Student: The target is a bacterial DUF2336 domain-containing protein, with this sequence: MTTPFDEALKPINSMIGALAPKLRGALVEELVDEITRERLDAESRKALVLDNIVAEALRDAPMPSRVRASPRLARCAGTLPEAATTLACDVIAVAEAILNAPDLPDEIMLRVCAPDRQEHMQIIAKRQKVSALLARAIVEMGEAATVVTLVRNPGAQLTTDGFAEIVARHGADPTVRSMLTQRADCPADLATKFGAAVSRDVPSGDELLEQLQALAEERQIVPAMDLLMRCIGRDRDAGRKILERDDEKALGAICHIAGVDAETYEILVHAWRVTAGKPLTDVHKAPVRFRLMRPAEIDRVISRLPLARMRASEALPA

The starting minibinder is: SLLKFLLKIIYIFLKVVISYSLDEIIELAKENFPEDFDEEEVKERYKQYKELYKEVKKELERRKR

In silico complex, binder last:
């Protein structure tokens, strides 16, 4: 559906499209200067006009002009998303400055992810934080080396489905297996499958279950949550906040990641309700509710839990 | 305000084009669009852009007040 606004832009974009590359470069320089003078609000009509025009001018501008524009447009990527995307999808020499911008929107980075842009995805994979959706895109489109870069980054938010997809695509690669098991958020069953030694100084398997059951029998739900948070490599205080807000589903998600069975989950819920003075009705249904939890629900809970401070990223080489 | 902004963008476009001499524009058109090159069309368009530049510049100056 074409708006009257789009109809007004067509003649301008056609004029730009007829410019020789040298003239496009000169136009980009002048337009970027105008961005500096104007204080444009994101999604304003002026911003939309300028974004469209700059993006068109960039498409065949000489590389020196595009290189110079990249760091300048990095500072306004949220205001001029089409121009920013054009530069971010460009050759690495042009794209590097914008891909390293601290506030680059996920929407732009998702558009950059493609099988023919491995170097771009490697820059994205090294960012201080990589969202779960962005990590999923990199796993889907990345070659093994790109996926290793992502897995090595403790700031990359992997989900249950993300771990499964990495294993499905790259599980035969010994470097991928090693990097996965070194992550603080590696699922316990996956760490066992790949033969990794338990290096977290925490119990696992039957020992974990026995300790949780013993703590629950003594009504020590806070120590039980603290143990669970250590087992999944997450911050202790986040677990205590879950107990304060009475979030039994969040406990269930944590238990899934820690490898706790439905019967031990029921025991924990029982102890928690006794400690909180809450009714014990329907506690016998906890195992069914636990088994029916959806992967997306589990991933939502886990992605919001900060990593444990003491597990700093020494496993990720410079 | 939006109209003034659009005029400013057109002004910038025209200023860039006419900052080059006609001979330079002809050479750039020949080099980059050899199959579509028409020297007389290029000359006429350059003339039109010079005239439009003067008109847009005048209008933008009027709107400052």
């Amino acid at each position: 559906m074409t708006t009257p606004f789009d109809e007004a832009l067509k003649p301008i974009n056609s004029m730009i499209g007829a410019l020789a590359p040298k003239l496009r470069g000169a136009l980009v320089e002048e337009l970027v200067d105008e961005i500096t003078r104007e204080r444009l609000d994101a999604e304003s009509r002026k911003a939309l006009v300028l974004d469209n025009i700059v993006a068109e001018a960039l498409r065949d501008a000489p590389m020196p002009s595009r290189v110079r524009a990249s760091p300048r447009l990095a500072r306004c990527a949220g205001t001029l998303p089409e121009a920013a995307t054009t530069l971010a999808c460009d050759v690495i020499a042009v794209a590097e400055a914008i891909l390293n911008a601290p506030d680059l929107p996920d929407e732009i980075m998702l558009r950059v992810c493609a099988p023919d842009r491995q170097e771009h995805m490697q820059i994205i994979a090294k960012r201080q934080k990589v969202s779960a959706l962005l990590a999923r895109a990199i796993v889907e489109m990345g070659e093994a080396a790109t996926v290793v870069t992502l897995v090595r980054n403790p700031g990359a938010q992997l989900t249950t489905d993300g771990f499964a997809e990495i294993v499905a695509r790259h599980g035969a690669d010994p470097t991928v297996r090693s990097m996965l098991t070194q992550r603080a958020d590696c699922p316990a069953d996956l760490a066992t499958k790949f033969g990794a030694a338990v290096s977290r100084d925490v119990p696992s398997g039957d020992e974990l279950l026995e300790q949780l059951q013993a703590l629950a029998e003594e009504r020590q739900i806070v120590p039980a949550m603290d143990l669970l948070m250590r087992c999944i490599g997450r911050d202790r205080d986040a677990g205590r906040k879950i107990l304060e807000r009475d979030d039994e589903k969040a406990l269930g998600a944590i238990c899934h990641i820690a490898g706790v069975d439905a019967e031990t989950y029921e025991i924990l819920v029982h102890a928690w309700r006794v400690t909180a003075g809450k009714p014990l009705t329907d506690v016998h249904k906890a195992p069914v509710r636990f088994r029916l939890m959806r992967p997306a629900e589990i991933d939502r809970v886990i992605s919001r839990l900060p990593l444990a401070r003491m597990r700093a990223s020494e496993a990720l080489p410079a | 305000s939006l109209l003034k902004f659009l005029l400013k963008i057109i002004y910038i476009f025209l200023k860039v084009v006419i900052s080059y001499s006609l001979d330079e524009i002809i050479e750039l058109a020949k080099e980059n669009f050899p199959e579509d090159f028409d020297e007389e069309e290029v000359k006429e368009r350059y003339k039109q852009y010079k005239e439009l530049y003067k008109e847009v510049k005048k209008e933008l100056e009027r709107r400052k007040r």

All structures and outcomes here come from computer predictions, not from measurements. What does Phe5Gln do to the binder?

Tutor: Predicted affinity falls sharply. Phe5, in the binder's first helix, rests against the target's Glu38, Lys46 and Leu50. With glutamine the complex cannot be placed reliably, so its contacts are unknown. A polar amide is probably a poor substitute for a ring covering leucine and the carbon stretch of lysine.

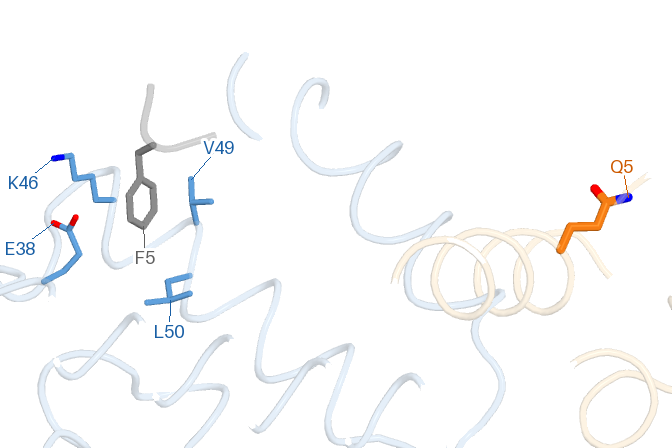
Phe5Gln laid onto the earlier pose near target Glu38, Lys46, Val49 and Leu50, with the old side chain gray, the new one orange and target residues blue. Only one of the repeated predictions is pictured each time, with dashes for its possible hydrogen bonds; only those that persist from model to model count as bonds in the text.

Student: What about Phe13Met, further along that helix?

Tutor: Predicted affinity is about the same, so the starting design stays. Phenylalanine meets the target's Met15, Ile16, Leu19 and Leu27. Methionine trades Leu19 for Ile12, while binder Tyr49 loses target Met15. This greasy patch seems to accept a flexible hydrophobic chain in place of a ring.

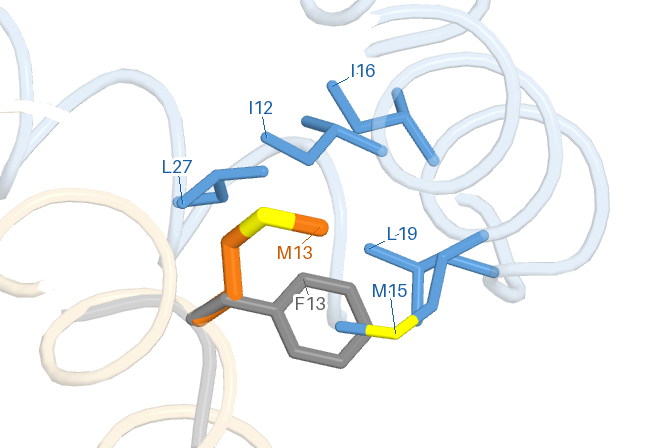
Phe13Met with target Ile12, Met15, Ile16, Leu19 and Leu27.

Student: And Leu2Phe, near the start of the helix?

Tutor: This candidate is predicted to bind better and becomes the best design so far. Leucine lies against the target's Arg45 and Lys46. Phenylalanine keeps both and also reaches Val49. The broader ring plausibly buries more nonpolar surface, including the carbon portions of those long, charged side chains.

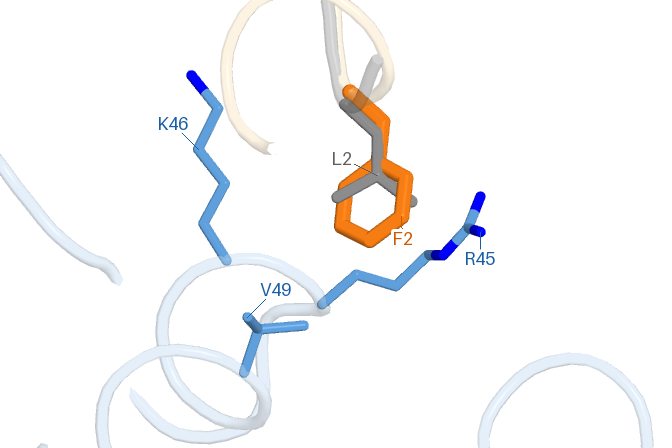
Leu2Phe with target Arg45, Lys46 and Val49.

Student: With Phe2 in place, what does Ile10Tyr do?

Tutor: The predicted effect is negative, and Ile10 stays. Isoleucine, also in the first helix, touches target Ile12, and tyrosine touches both Ile12 and Met15. The added contact does not explain the decline, though a bulky ring with a polar tip may sit awkwardly on this hydrophobic surface.

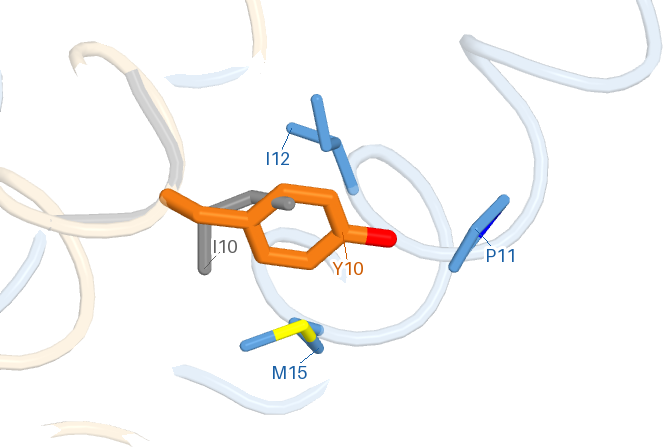
Ile10Tyr with target Pro11, Ile12 and Met15.

Student: How does its neighbor respond to Ile9Leu?

Tutor: Predicted affinity falls, so the substitution is dropped. Ile9 sits against target Leu50, whereas leucine only grazes Leu31, Val49, Leu50 and Ile53. Binder Phe13 also loses target Leu27. These side chains are isomers, which suggests that the position of the branch matters for a snug fit.

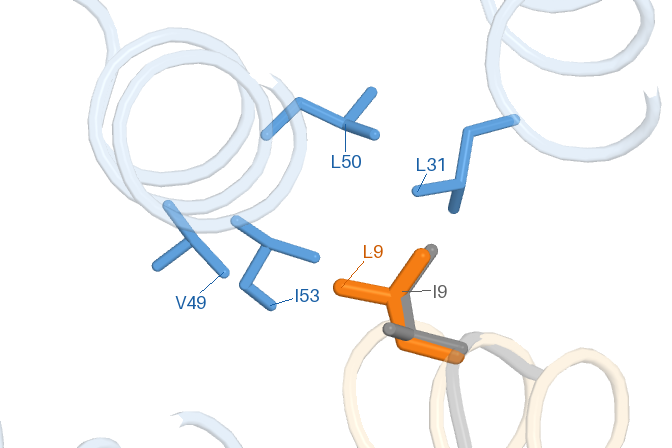
Ile9Leu with target Leu31, Val49, Leu50 and Ile53.

Student: What happens with Asn32Met, in the binder's second helix?

Tutor: It is predicted to bind much worse and is set aside. Asparagine lies against the target's Ala20 and Pro21, where a loop enters a helix. Methionine meets Leu19 and Ala20 instead. Binder Phe33 loses those same residues, and binder Tyr49 loses target Met15. The longer chain appears to crowd out the neighboring ring.

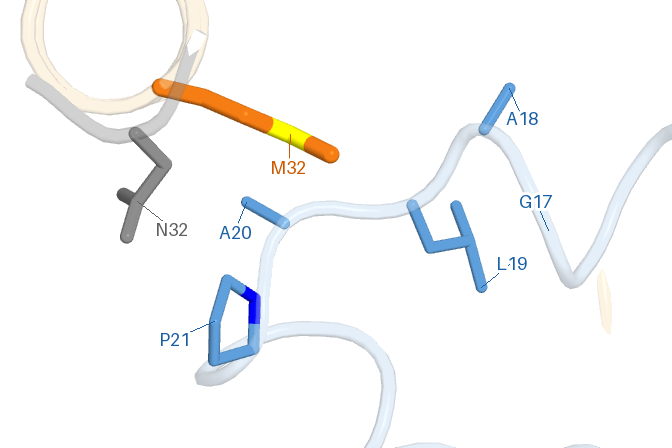
Asn32Met with target Gly17, Ala18, Leu19, Ala20 and Pro21.

Student: How does Phe5Gln fare now that the binder carries Phe2?

Tutor: The predicted effect is strongly negative, so Phe5 stays. In this design its ring covers the target's Lys46, Val49 and Leu50, and glutamine again leaves the binding arrangement uncertain. The nearby Phe2 apparently cannot make up for losing it.

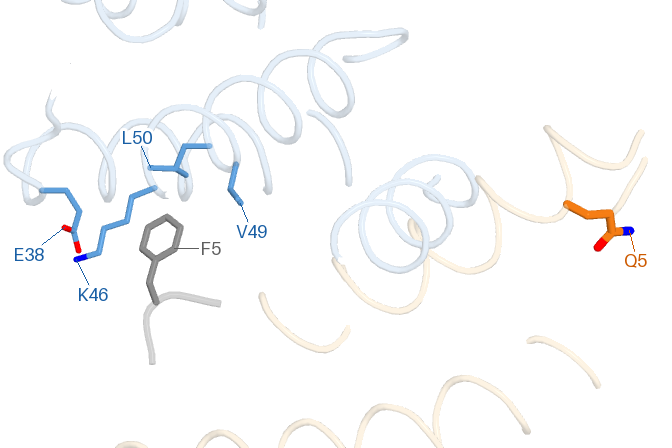
Phe5Gln laid onto the earlier pose near target Glu38, Lys46, Val49 and Leu50.

Student: And Phe5Glu, which puts a negative charge near target Lys46?

Tutor: Predicted affinity falls steeply, and this is not kept either. Glutamate touches Lys46 but gives up Val49 and Leu50. Binder Lys8 loses its salt bridge to target Glu34 and comes near the like charge of Lys46, while Tyr49 loses target Met15. Binder Phe2 and Leu6 pick up target Ala8 and Ile12, respectively, suggesting a shifted helix. Both polar replacements point to a need for hydrophobic bulk here.

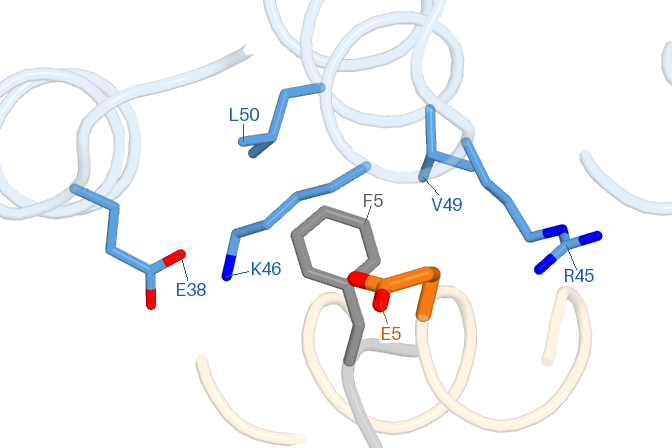
Phe5Glu with target Glu38, Arg45, Lys46, Val49 and Leu50.

Student: What does Phe13Pro do?

Tutor: The candidate is predicted to bind far worse, so Phe13 remains. Proline keeps the target's Met15 and Leu27 but loses Ile16 and Leu19. Contacts shuffle along the helix: binder Ile9, Ile12 and Val16 gain target Val49, Leu31 and Leu23, respectively, while Leu6 loses Val49 and Val16 loses Glu30. Proline lacks the backbone hydrogen that a helix relies on, so distortion is a likely cause.

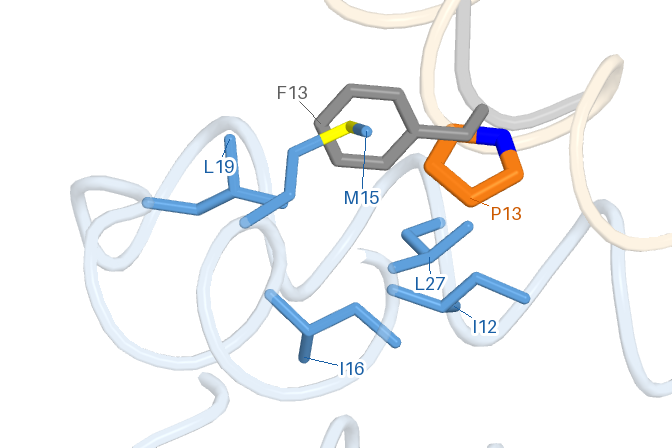
Phe13Pro with target Ile12, Met15, Ile16, Leu19 and Leu27.

Student: What about Ser1Trp, at the binder's tip?

Tutor: There is a large fall in predicted affinity, and serine stays. It only brushes target Lys46, whereas tryptophan lies against Arg45 and Lys46. Those contacts do not account for the result. Possibly the large ring competes with Phe2, which uses the same residues.

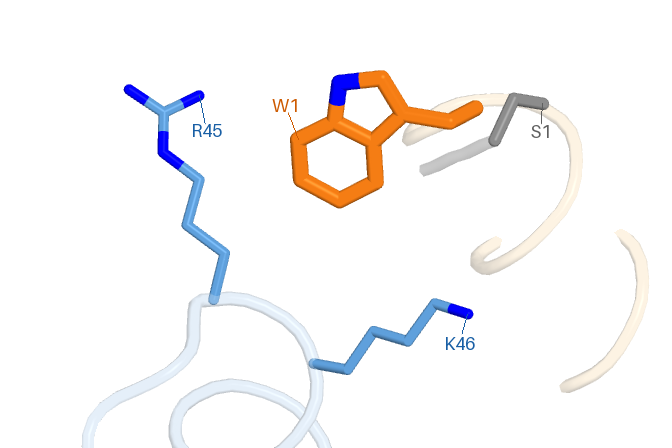
Ser1Trp with target Arg45 and Lys46.

Student: And Val16Ile, toward the far end of the first helix?

Tutor: Predicted affinity falls, so it is not carried forward. Both side chains meet the target's Ala26, Leu27 and Glu30. Elsewhere, though, binder Phe13, Ile25 and Leu28 lose target Leu27, Leu23 and Lys22, respectively. The extra carbon may wedge the surfaces apart.

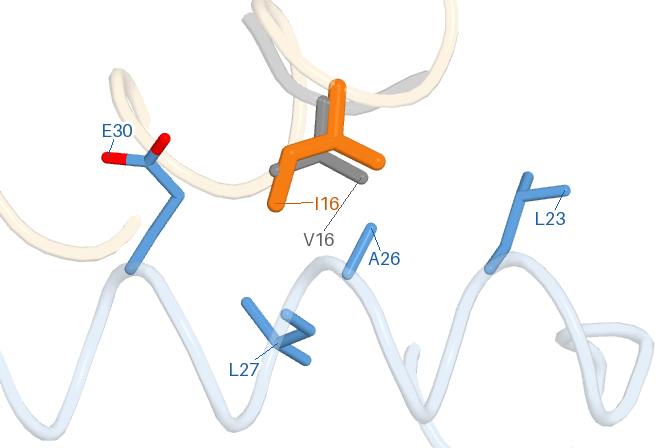
Val16Ile with target Leu23, Ala26, Leu27 and Glu30.

Student: How does Val16Leu compare with the best design so far?

Tutor: It is predicted to bind much worse, and Val16 stays. Leucine keeps target Ala26 and Leu27 but loses Glu30. Binder Phe13, Tyr20 and Ile25 lose target Ile16, Lys22 and Leu23, respectively. Both larger residues disturb their neighbors, implying a tight space. Leucine also lacks valine's branch next to the backbone, which may explain its greater cost.

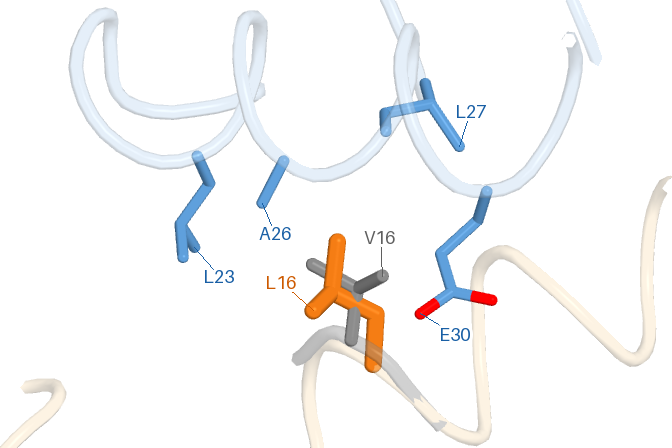
Val16Leu with target Leu23, Ala26, Leu27 and Glu30.

Student: What is the effect of Phe13Val?

Tutor: Predicted affinity rises, making Leu2Phe/Phe13Val the best design so far. Valine holds the target's Met15 and Leu27 and gives up Ile16 and Leu19. Binder Tyr49 loses Met15, but Leu14 gains it, and Ile9 gains target Ile12. A compact side chain may let the helix settle closer. Proline touches the same residues as valine, so a regular helical backbone probably matters as well.

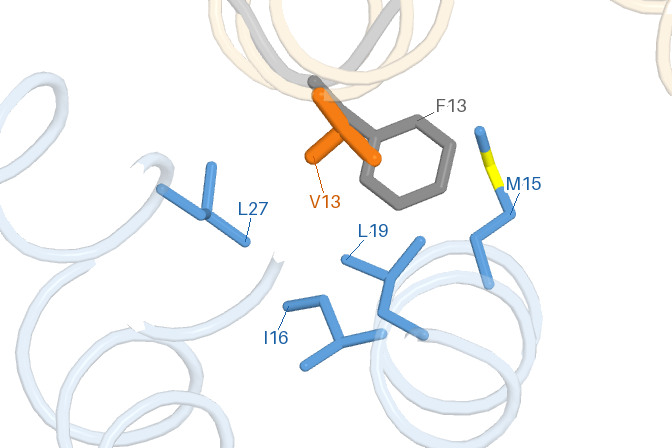
Phe13Val with target Met15, Ile16, Leu19 and Leu27.

Student: From there, what does Phe2Glu do?

Tutor: The predicted effect is negative, so Phe2 is retained. Glutamate forms a salt bridge with target Arg45 but gives up the ring's contacts with Lys46 and Val49. An exposed charge pair competes with water and seems to be worth less here than nonpolar coverage, consistent with phenylalanine also outperforming leucine.

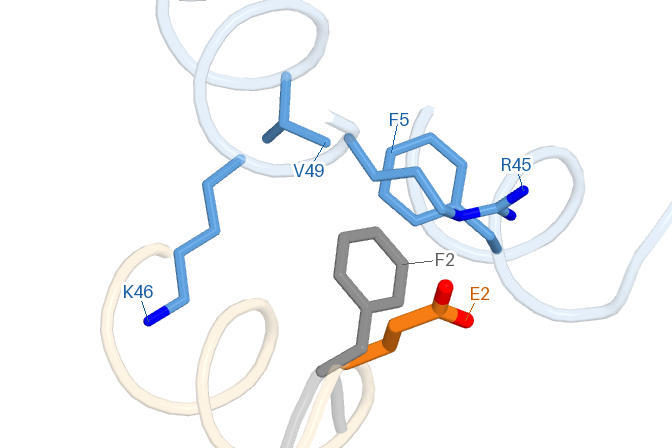
Phe2Glu with target Phe5, Arg45, Lys46 and Val49.

Student: And Leu28Glu, in the second helix?

Tutor: It is predicted to bind better, and joins Phe2 and Val13 in the best design so far. Leucine and glutamate both lie against target Lys22, and Tyr49, in the binder's third helix, regains target Met15. A negative charge near lysine may help, especially as no hydrophobic partner is given up. No salt bridge appears, however, so this is an inference.

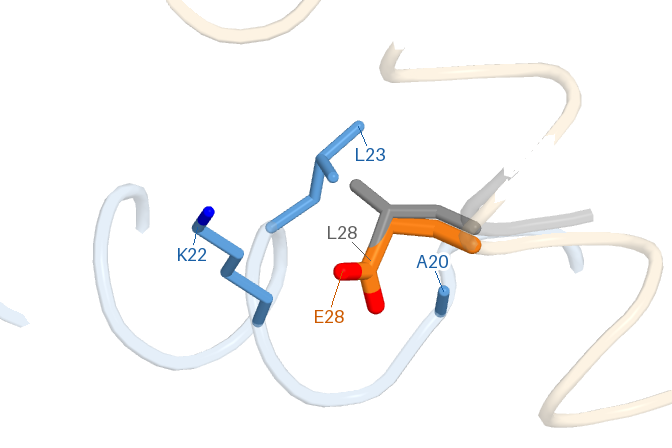
Leu28Glu with target Ala20, Lys22 and Leu23.

Student: What does Ile10Tyr do in this background?

Tutor: Predicted affinity falls, and Ile10 stays. As before, tyrosine keeps target Ile12 and adds Met15, and this time binder Val13 also gains target Ile16. The contacts leave the decline unexplained, but it occurs with either phenylalanine or valine at position 13.

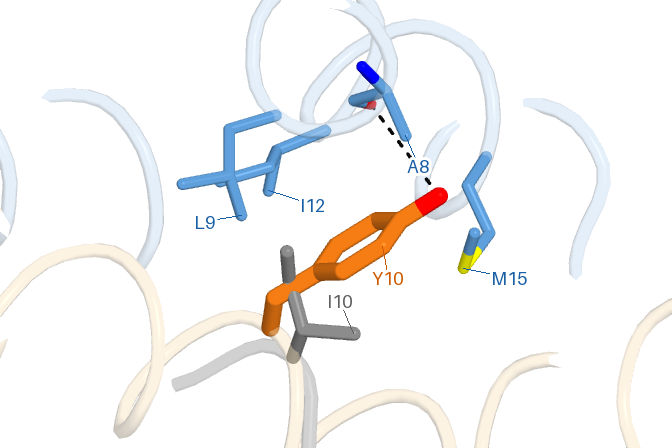
Ile10Tyr with target Ala8, Leu9, Ile12 and Met15.

Student: What about Leu14Phe, a turn further along?

Tutor: This candidate is predicted to bind worse, so Leu14 remains. Either residue touches target Met15. With phenylalanine, binder Ile10 gains Met15 while Val13 and Tyr49 lose it. The ring may disrupt how these side chains share the methionine.

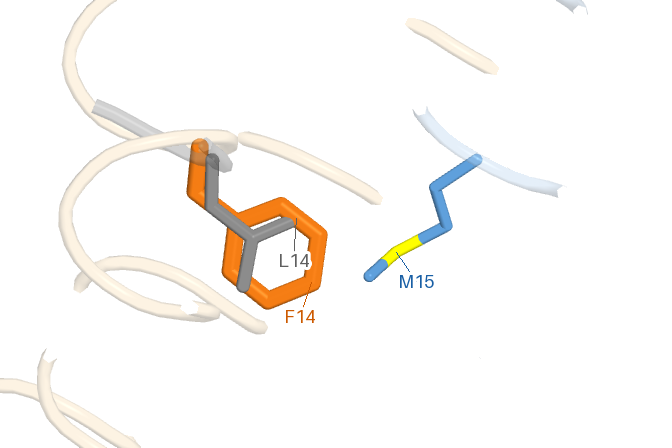
Leu14Phe with target Met15.

Student: Which design comes out best overall?

Tutor: The one carrying Leu2Phe/Phe13Val/Leu28Glu. It is predicted to bind far better than the starting design, with a confidently modelled interface. Its sequence is: SFLKFLLKIIYIVLKVVISYSLDEIIEEAKENFPEDFDEEEVKERYKQYKELYKEVKKELERRKR

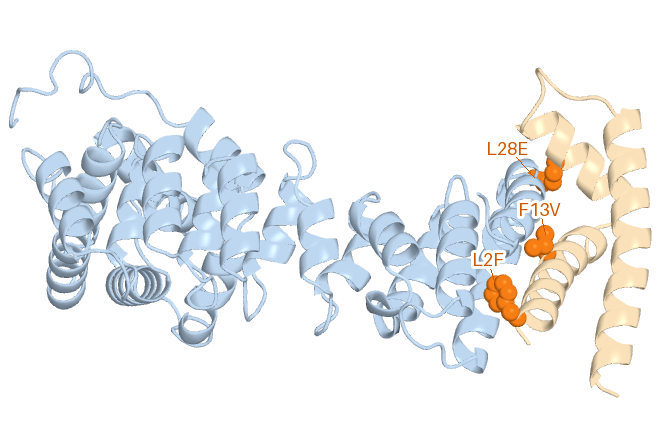
The final complex, with the target pale blue, the binder pale orange and the side chains that differ from the start as orange spheres.

Student: What does this target want from a binder?

Tutor: The predictions favor a helix with a closely fitted hydrophobic face. At one end, they favor aromatic rings at binder positions 2 and 5, covering the target's Arg45, Lys46, Val49 and Leu50. In the middle, they favor aliphatic side chains: Ile9 against target Ile12 and Leu50, Ile10 against Ile12, and Leu14 against Met15. Compact valines suit position 13, against Met15 and Leu27, and position 16, against Ala26, Leu27 and Glu30.

Around that face, the modelled binder's Lys8 forms salt bridges with target Glu34 and Glu38, and Tyr20 and Ile25 cover target Leu23, though these binder positions are not varied. Glutamate is favored at 28 beside target Lys22. Asparagine is preferred to methionine at 32, where it leaves Phe33 against the target's Leu19 and Ala20.

The predictions argue against polar replacements at 5, glutamate at 2, leucine at 9, proline at 13, larger side chains at 16, and bulky rings at 1, 10 and 14. On this target they favor side chains that fit while leaving room for their neighbors.